The starting design is a 94-residue minibinder that lies against a fungal eliciting plant response-like protein, touching it mainly through two loops, a helical segment and its last strand.

Target: MTAVACSDGANGLITRYKWQTQGQIPKFPYIGGAQAIAGWNSKSCGTCWKLSYKGKSINVLAIDHTDAGFNISPAAMNALTNNQAVKLGRVDATATQVAVSNCGLKK

Starting design: MRYEFMVFRENGRPVVGMLYRDVRPGTVRSPTYLSREEAVRALRAILRLIRRSRRFRRALRRHYSPRQIRRIARELRRAIRNGEVEALFFSLEV

The two are predicted to dock like this:
């Protein structure tokens, strides 16, 4: 948790939820970096995103910065792509912000 | 130059770094590992960039504090030593 943009600070996830490790996130490993996270302590830290690809959808929690799109765990990518994460490496998907309850978080 | 923390093959070599030149809001990517030796080599290359490249550190500073950059370096050293790491998901353009 300490190495990601959403670590500490008022909007950080260690601060808000006391998660010391990424494994303590309720729906781990459905996590990733999102463009909405501009950097450290972003107001978009802990937002939940529904990603849809070829009729499959997953929800991932945004915990880190990425310059564009989403950079997600291999497990989340496998769920999104029917176990093609290693082969594909990247896909174009639709992304919609959804309620954090979809990522296993309370309001 | 764009860096992503992923392990993949490029020109017959495992690398961690730039792969996605036309990344858009709808692009979804994931890190992968090929072998322990390849992953360690890639992690050492990133650690060298953090230590030796002002351009790479300046790019990181656009999004992370100096304290967070030190934490990233610590996590990379841990991964090299133990073979385990919590995932890092950021990319940046240098």
């Amino acid at each position: 948790m300490t190495a990601v943009a959403c670590s500490d600070g008022a909007n950080g996830l260690i601060t808000r939820y006391k998660w010391q490790t990424q494994g303590q996130i309720p729906k781990f490993p459905y996590i990733g970096g999102a463009q909405a996270i501009a950097g450290w302590n972003s107001k978009s830290c802990g937002t939940c995103w529904k990603l849809s690809y070829k009729g499959k959808s997953i929800n991932v929690l945004a915990i880190d910065h990425t310059d564009a799109g989403f950079n997600i765990s291999p497990a989340a990518m496998n769920a999104l792509t029917n176990n093609q994460a290693v082969k594909l490496g990247r896909v174009d998907a639709t992304a919609t912000q959804v309620a954090v309850s979809n990522c296993g978080l309370k309001k | 130059m764009r860096y992503e923390f992923m392990v993949f093959r490029e020109n017959g070599r495992p690398v961690v770094g730039m792969l996605y030149r036309d990344v858009r809001p709808g692009t979804v990517r994931s890190p992968t590992y090929l072998s322990r030796e390849e992953a360690v080599r890639a992690l050492r290359a990133i650690l060298r960039l953090i230590r030796r490249s002002r351009r790479f550190r300046r790019a990181l500073r656009r999004h992370y504090s100096p304290r967070q950059i030190r934490r990233i370096a610590r996590e990379l050293r841990r991964a090299i030593r133990n073979g385990e790491v919590e995932a890092l998901f950021f990319s940046l353009e240098v």

The binder's loop at 26–30 pairs its backbone with target F70, I72, G89, V91 and A93. Binder residues 63–75 meet the target's N-terminus and W40, while 86–93 run from target Q22 to D67. All structures here are modelled, and every verdict on binding is a prediction drawn from them, not a measurement. Each design modifies the best design so far, and its replacements, always in the binder, carry forward only if it does better.

With V28→A, R71→P and E93→S, the modelled interface deteriorates. Alanine loses valine's hold on target L51, F70, I72 and V91, and proline gives up the salt bridge to target D8 and may strain its helix. The binder adopts a different pose, with S93 beside target R90 instead of D67.

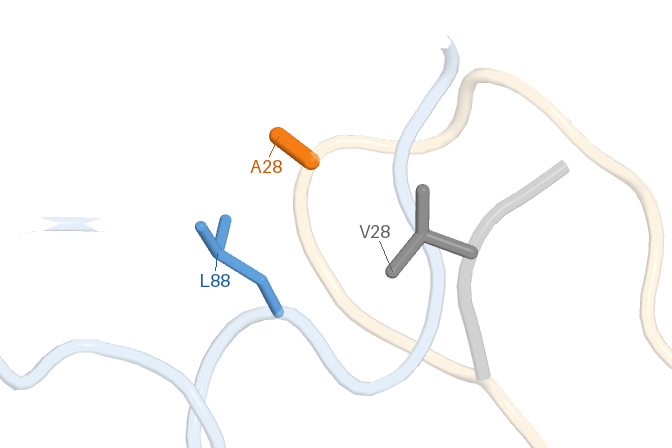
V28→A near target L88, with the old binder laid onto the new pose; old side chains are gray, new ones orange and target residues blue. Here and below, any dashes link polar atoms that lie close in one sampled model; some don't hold up in repeat predictions, and the text doesn't count them.

Q68→N and R71→K together improve the modelled interface. Asparagine stays against target W40 but drops the hydrogen bonds to V4 and S7, and lysine trades the salt bridge to target D8 for contact with A3. Binder M6 also reaches target N71. These contacts do not clearly explain the gain. Both replacements carry forward.

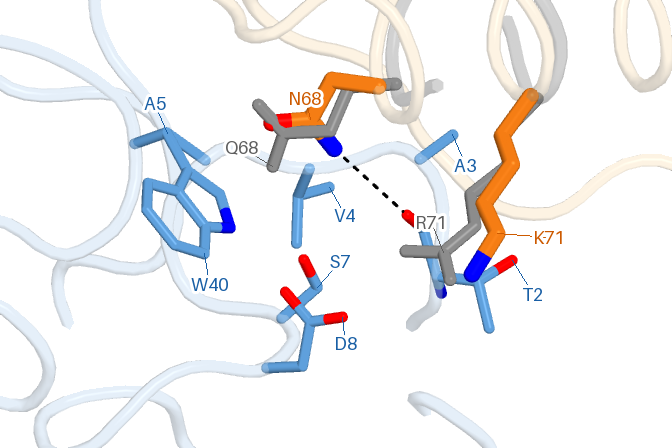
Q68→N and R71→K with target T2, A3, S7, D8 and W40.

The next design has Y64→H and A87→H, and its modelled interface deteriorates. H87 adds contact with target F28 and S73, but H64 turns to target A3, leaving A5 and the hydrogen bond to D64. Histidine may be too short to stand in for tyrosine.

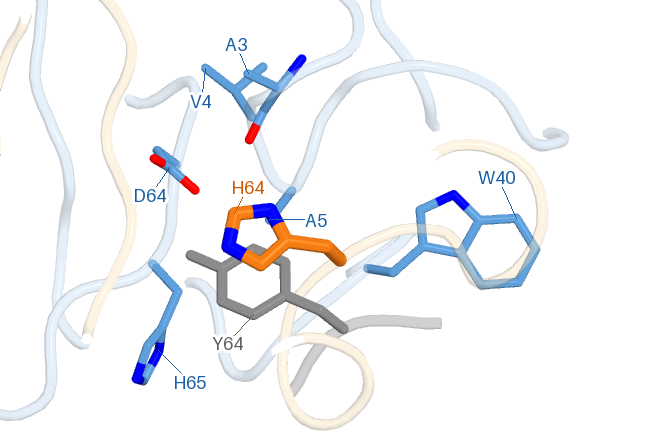
Y64→H with target A3, A5 and D64.

After I72→V and E75→Q, the modelled interface deteriorates. Valine still touches target A3, and glutamine rests more firmly on that residue while hydrogen-bonding to target T2. Nothing in these contacts accounts for the decline.

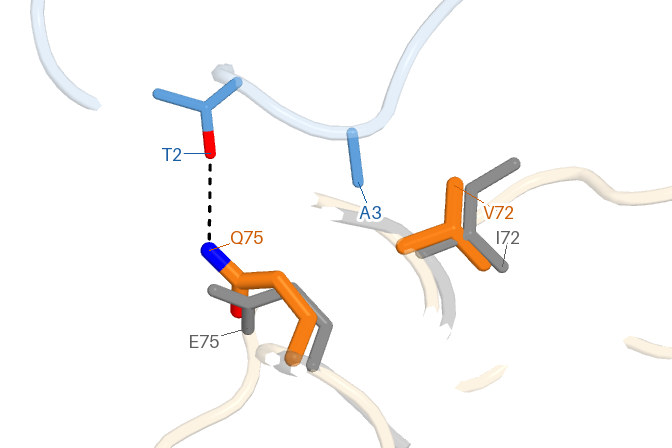
I72→V and E75→Q beside target T2 and A3.

Combining V28→P, R29→Y, H63→Y and E86→D makes the modelled interface deteriorate sharply. Positions 28 and 29 lose their backbone bonds to target F70, I72 and V91, whereas Y63 and D86 keep several old contacts. Proline has no backbone NH to donate, so it plausibly helps unzip the loop.

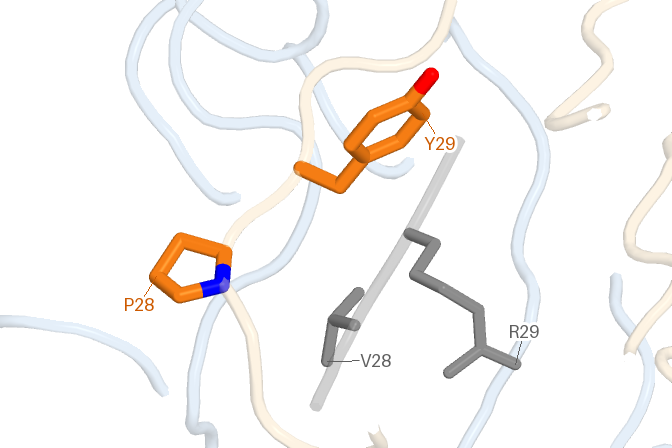
V28→P and R29→Y, with the old binder laid onto the new pose.

For R24→A, R29→Y, E86→T and L88→K, the modelled interface deteriorates. Here Y29 keeps the backbone bonds to target F70 and I72, so tyrosine itself need not break them. However, A24 loses the salt bridge to target D92, and T86 the hydrogen bonds to target M1 and Q22. A new salt bridge from K88 to target D64 apparently cannot compensate.

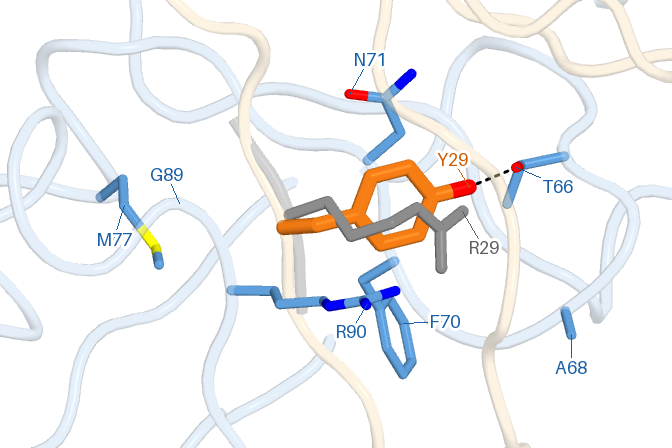
R29→Y among target T66, F70, N71 and R90.

R24→Y is paired with V28→M, and the modelled interface deteriorates greatly. Tyrosine forfeits the salt bridge to target D92 and finds no lasting partner. Methionine stays against target L51 and F70 but contacts V91 and A93 instead of I72, suggesting that shape matters here as well as hydrophobicity.

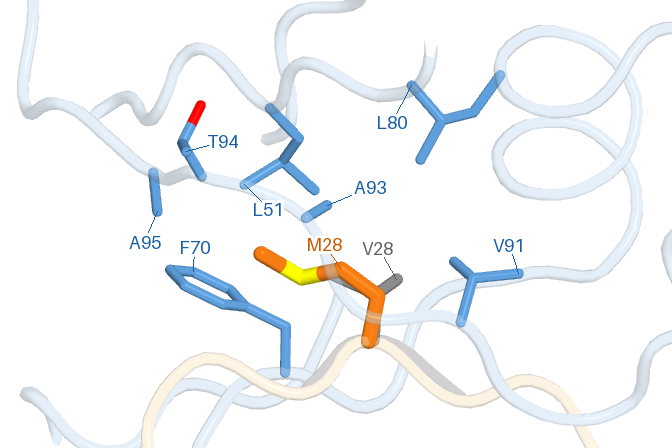
V28→M with target L51, F70, V91 and A93.

With P14→I, V15→Y, T27→S and L92→F, the modelled interface improves. Y15 reaches target P74, and aromatic rings generally sit well on proline. S27 keeps its backbone bond to target F70 but releases D92 and R90, and the latter forms a salt bridge with binder D22. I14 and F92 make little or no contact. No single replacement can be credited, and all four carry forward.

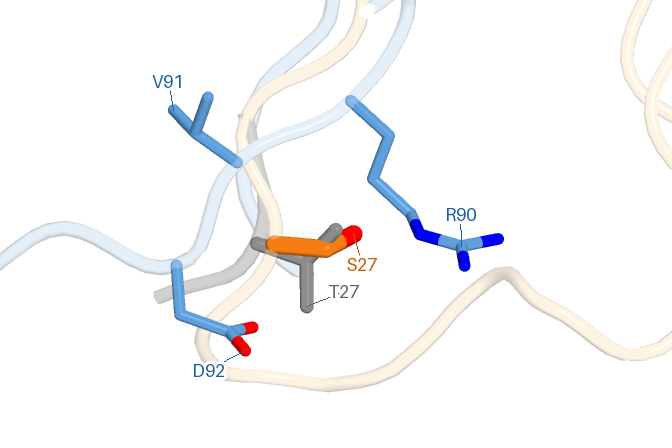
T27→S beside target R90, V91 and D92.

A design with E4→S, Y64→N, A87→N and F90→N sees the modelled interface deteriorate markedly. N64 only grazes target A5 and D64, which tyrosine held, and S4 draws back from target N71. The shorter side chains probably cost more than N87 gains from an extra hydrogen bond to target Q22. Position 90 remains peripheral.

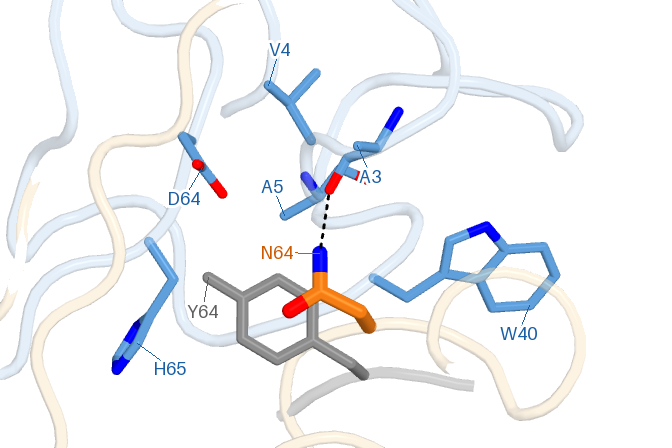
Y64→N with target A5, W40 and D64.

When V28→W and S65→M are introduced, the modelled interface deteriorates. Methionine rests on target W40 as serine did. Tryptophan, probably too bulky for the pocket of target L51, F70, I72 and M77, makes no stable contact, and the pose shifts.

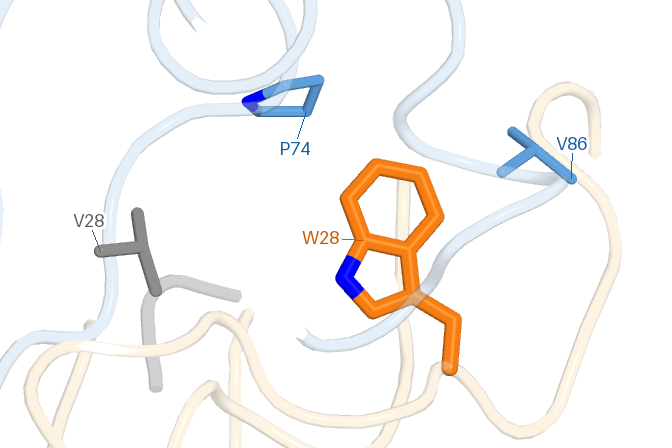
V28→W near target P74 and V86, with the old binder laid onto the new pose.

E75→K, F89→K and F92→I make the modelled interface deteriorate severely. The binder can no longer be placed reliably, so its new contacts are unknown. Of the three original residues, only F89 was well engaged, against target I31, G32, D64, N71 and I72. Putting a charge in that ring's place is a likely cause.

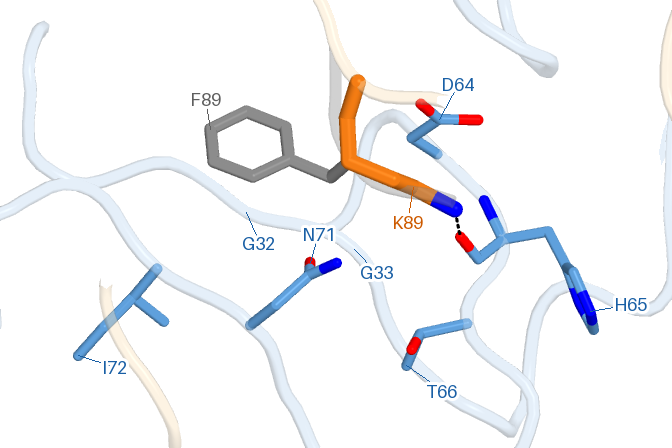
F89→K with target G32, D64, N71 and I72.

Under Y64→N, N68→A and S91→D, the modelled interface deteriorates steeply. The first two replacements give up hydrogen bonds to target D64 and S7, along with packing against A5 and W40. D91 loses serine's bonds to target H65, T66 and D67, and probably repels that last, acidic residue.

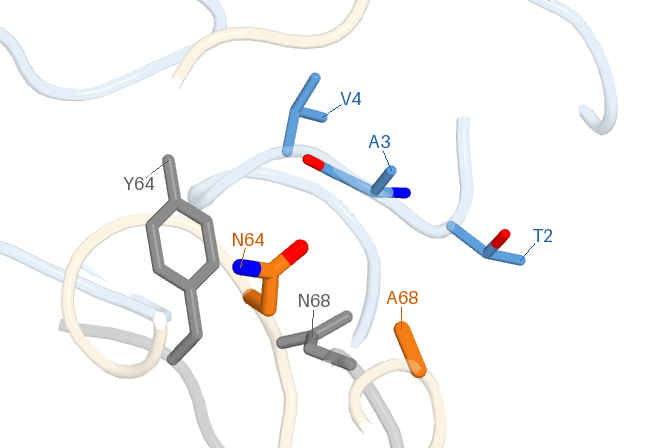
Y64→N and N68→A near target T2, A3 and V4, with the old binder laid onto the new pose.

S30→Q and F92→N come next, and the modelled interface deteriorates. Glutamine adds contacts with target P74 and A85, while N92 loses a faint touch on target D67. The cost may be indirect, since binder V28 leaves target M77, and binder S91 and E93 lose backbone hydrogen bonds.

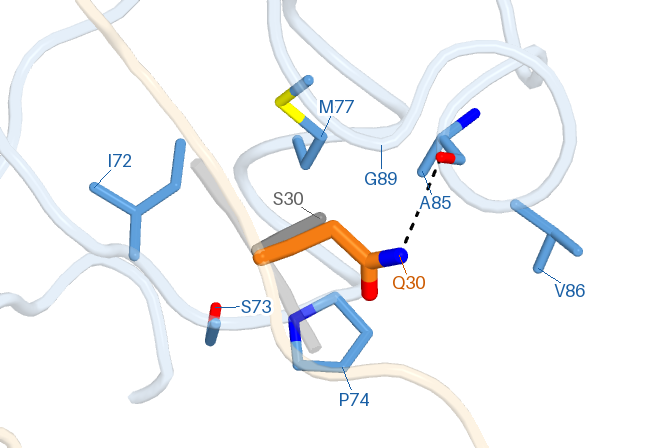
S30→Q among target P74, M77, A85 and G89.

With S27→F and E86→G, the modelled interface deteriorates. F27 adds a backbone bond to target V91, but glycine loses glutamate's hydrogen bonds to target M1 and Q22. Binder D22 also loses its salt bridge to target R90, and either loss could matter.

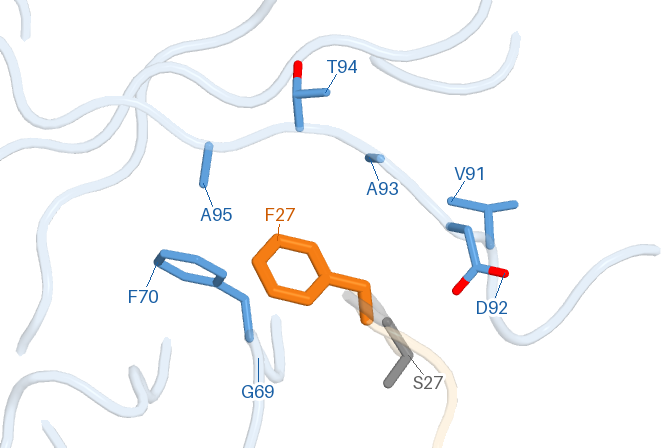
S27→F with target F70, V91 and D92.

F8→M and S27→D leave the modelled interface essentially unchanged. Methionine keeps contact with target F28, P29 and S73 but not I31 or P74. Aspartate takes over the salt bridge to target R90 from binder D22, yet sits near the like-charged target D92. Gains and losses seem to cancel, and neither replacement is kept.

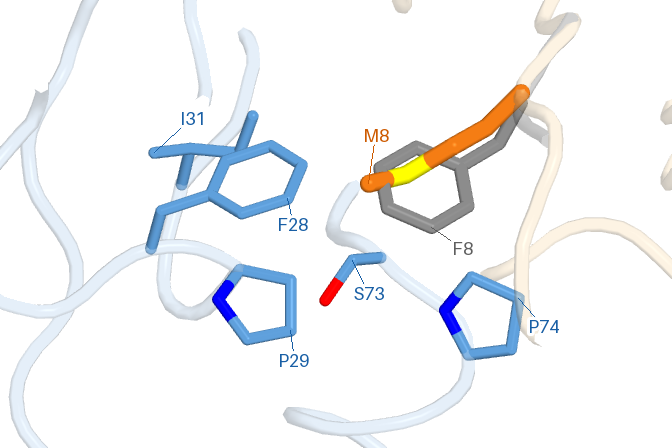
F8→M with target F28, P29, I31, S73 and P74.

Following M6→N and E75→S, the modelled interface deteriorates. Asparagine adds hydrogen bonds to target N71 and I72, and position 75 stays marginal. The new bonds may come at the loop's expense, as binder R29 loses a hydrogen bond to target F70 and binder V28 slips off target M77.

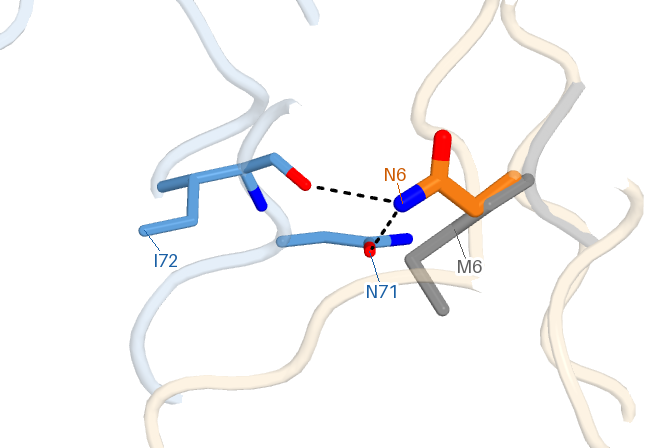
M6→N beside target N71 and I72.

In the design carrying F8→Y and V28→K, the modelled interface deteriorates sharply. Of phenylalanine's partners, tyrosine keeps only target P74. Lysine abandons valine's pocket and the backbone bond to target V91, presumably because burying a charge there is costly.

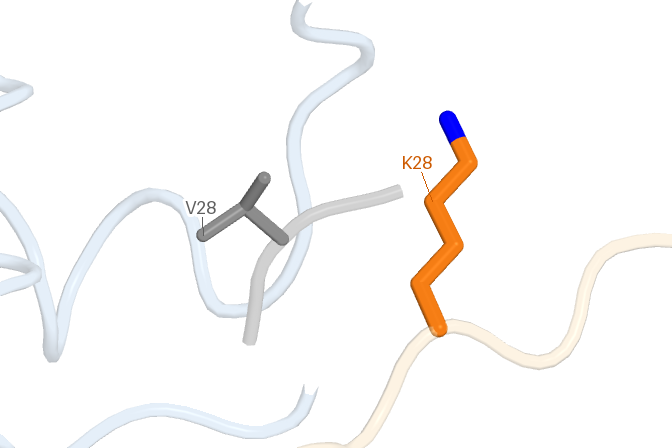
V28→K, with the old binder laid onto the new pose.

R2→N, E10→I and H63→L cause the modelled interface to deteriorate greatly. Asparagine loses the salt bridge to target D67, and leucine still touches target H65 but no longer hydrogen-bonds to A38 or W40. Isoleucine's new contact with target F28 seems a poor exchange for those polar links.

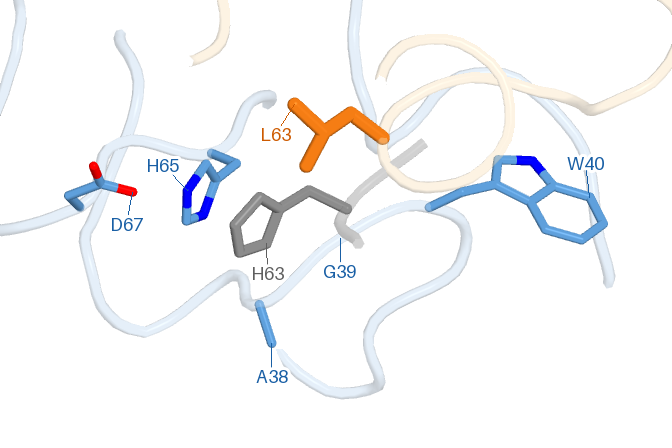
H63→L with target A38, W40 and H65.

With F8→M, G26→P and K71→R, the modelled interface improves. Methionine here keeps all of phenylalanine's partners, proline swaps a backbone bond to target A93 for packing against R90 and V91, and arginine restores the salt bridge to target D8. Since F8→M earlier came with no net change, the other two may matter more, though neither is tested alone. All three are kept.

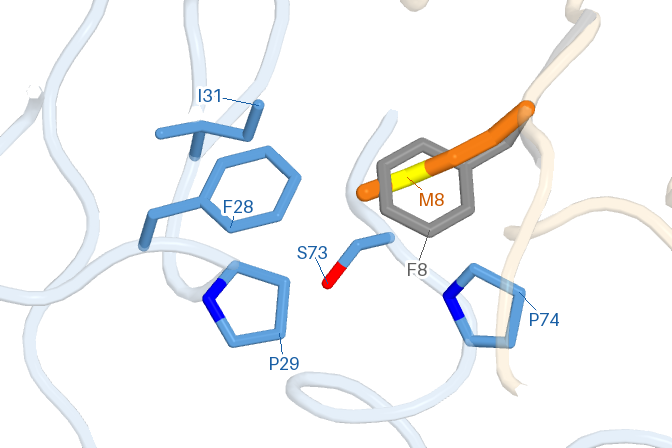
F8→M against target F28, P29, I31, S73 and P74.

This design is the best overall, with a confidently modelled interface that is far better than the starting one. It carries F8→M, P14→I, V15→Y, G26→P, T27→S, Q68→N and L92→F, with position 71 back at arginine.

Final design: MRYEFMVMRENGRIYVGMLYRDVRPPSVRSPTYLSREEAVRALRAILRLIRRSRRFRRALRRHYSPRNIRRIARELRRAIRNGEVEALFFSFEV

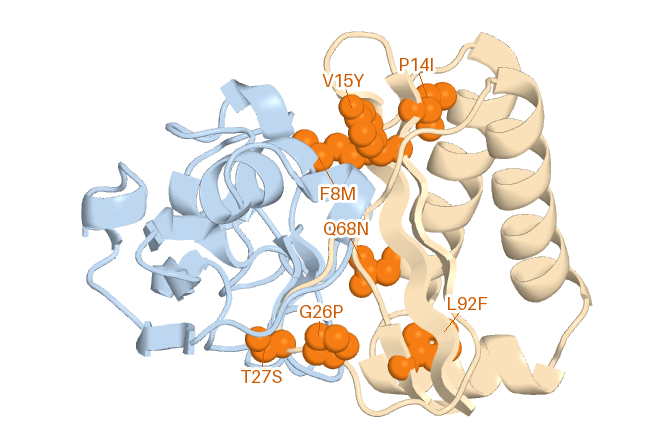
The final complex, with the target pale blue, the binder pale orange and side chains that differ from the start as orange spheres.

Because replacements always come in groups, the preferences of single positions are inferences. The predictions favor a binder whose loop at 27–30 pairs its backbone with target F70, I72, G89 and V91, with a compact, hydrophobic valine at 28 against target L51, I72 and M77. Every design with alanine, proline, methionine, tryptophan or lysine there fares worse. They also favor an aromatic F89 against target I31 and I72, methionine or phenylalanine at 8 over target F28 and P29, and tyrosine at 15 on target P74.

Around these, the predictions favor polar side chains with the right reach: binder H63 to target A38, Y64 to target D64, E86 to target M1 and Q22, and R2 and a small, neutral S91 at target D67. Asparagine at 68 and a basic residue at 71 suit the target's N-terminal stretch. The predictions argue against shortening binder residues 64 or 86, placing a charge at 28 or 89, setting an acid beside target D67, and adding side-chain contacts at the cost of existing backbone pairing.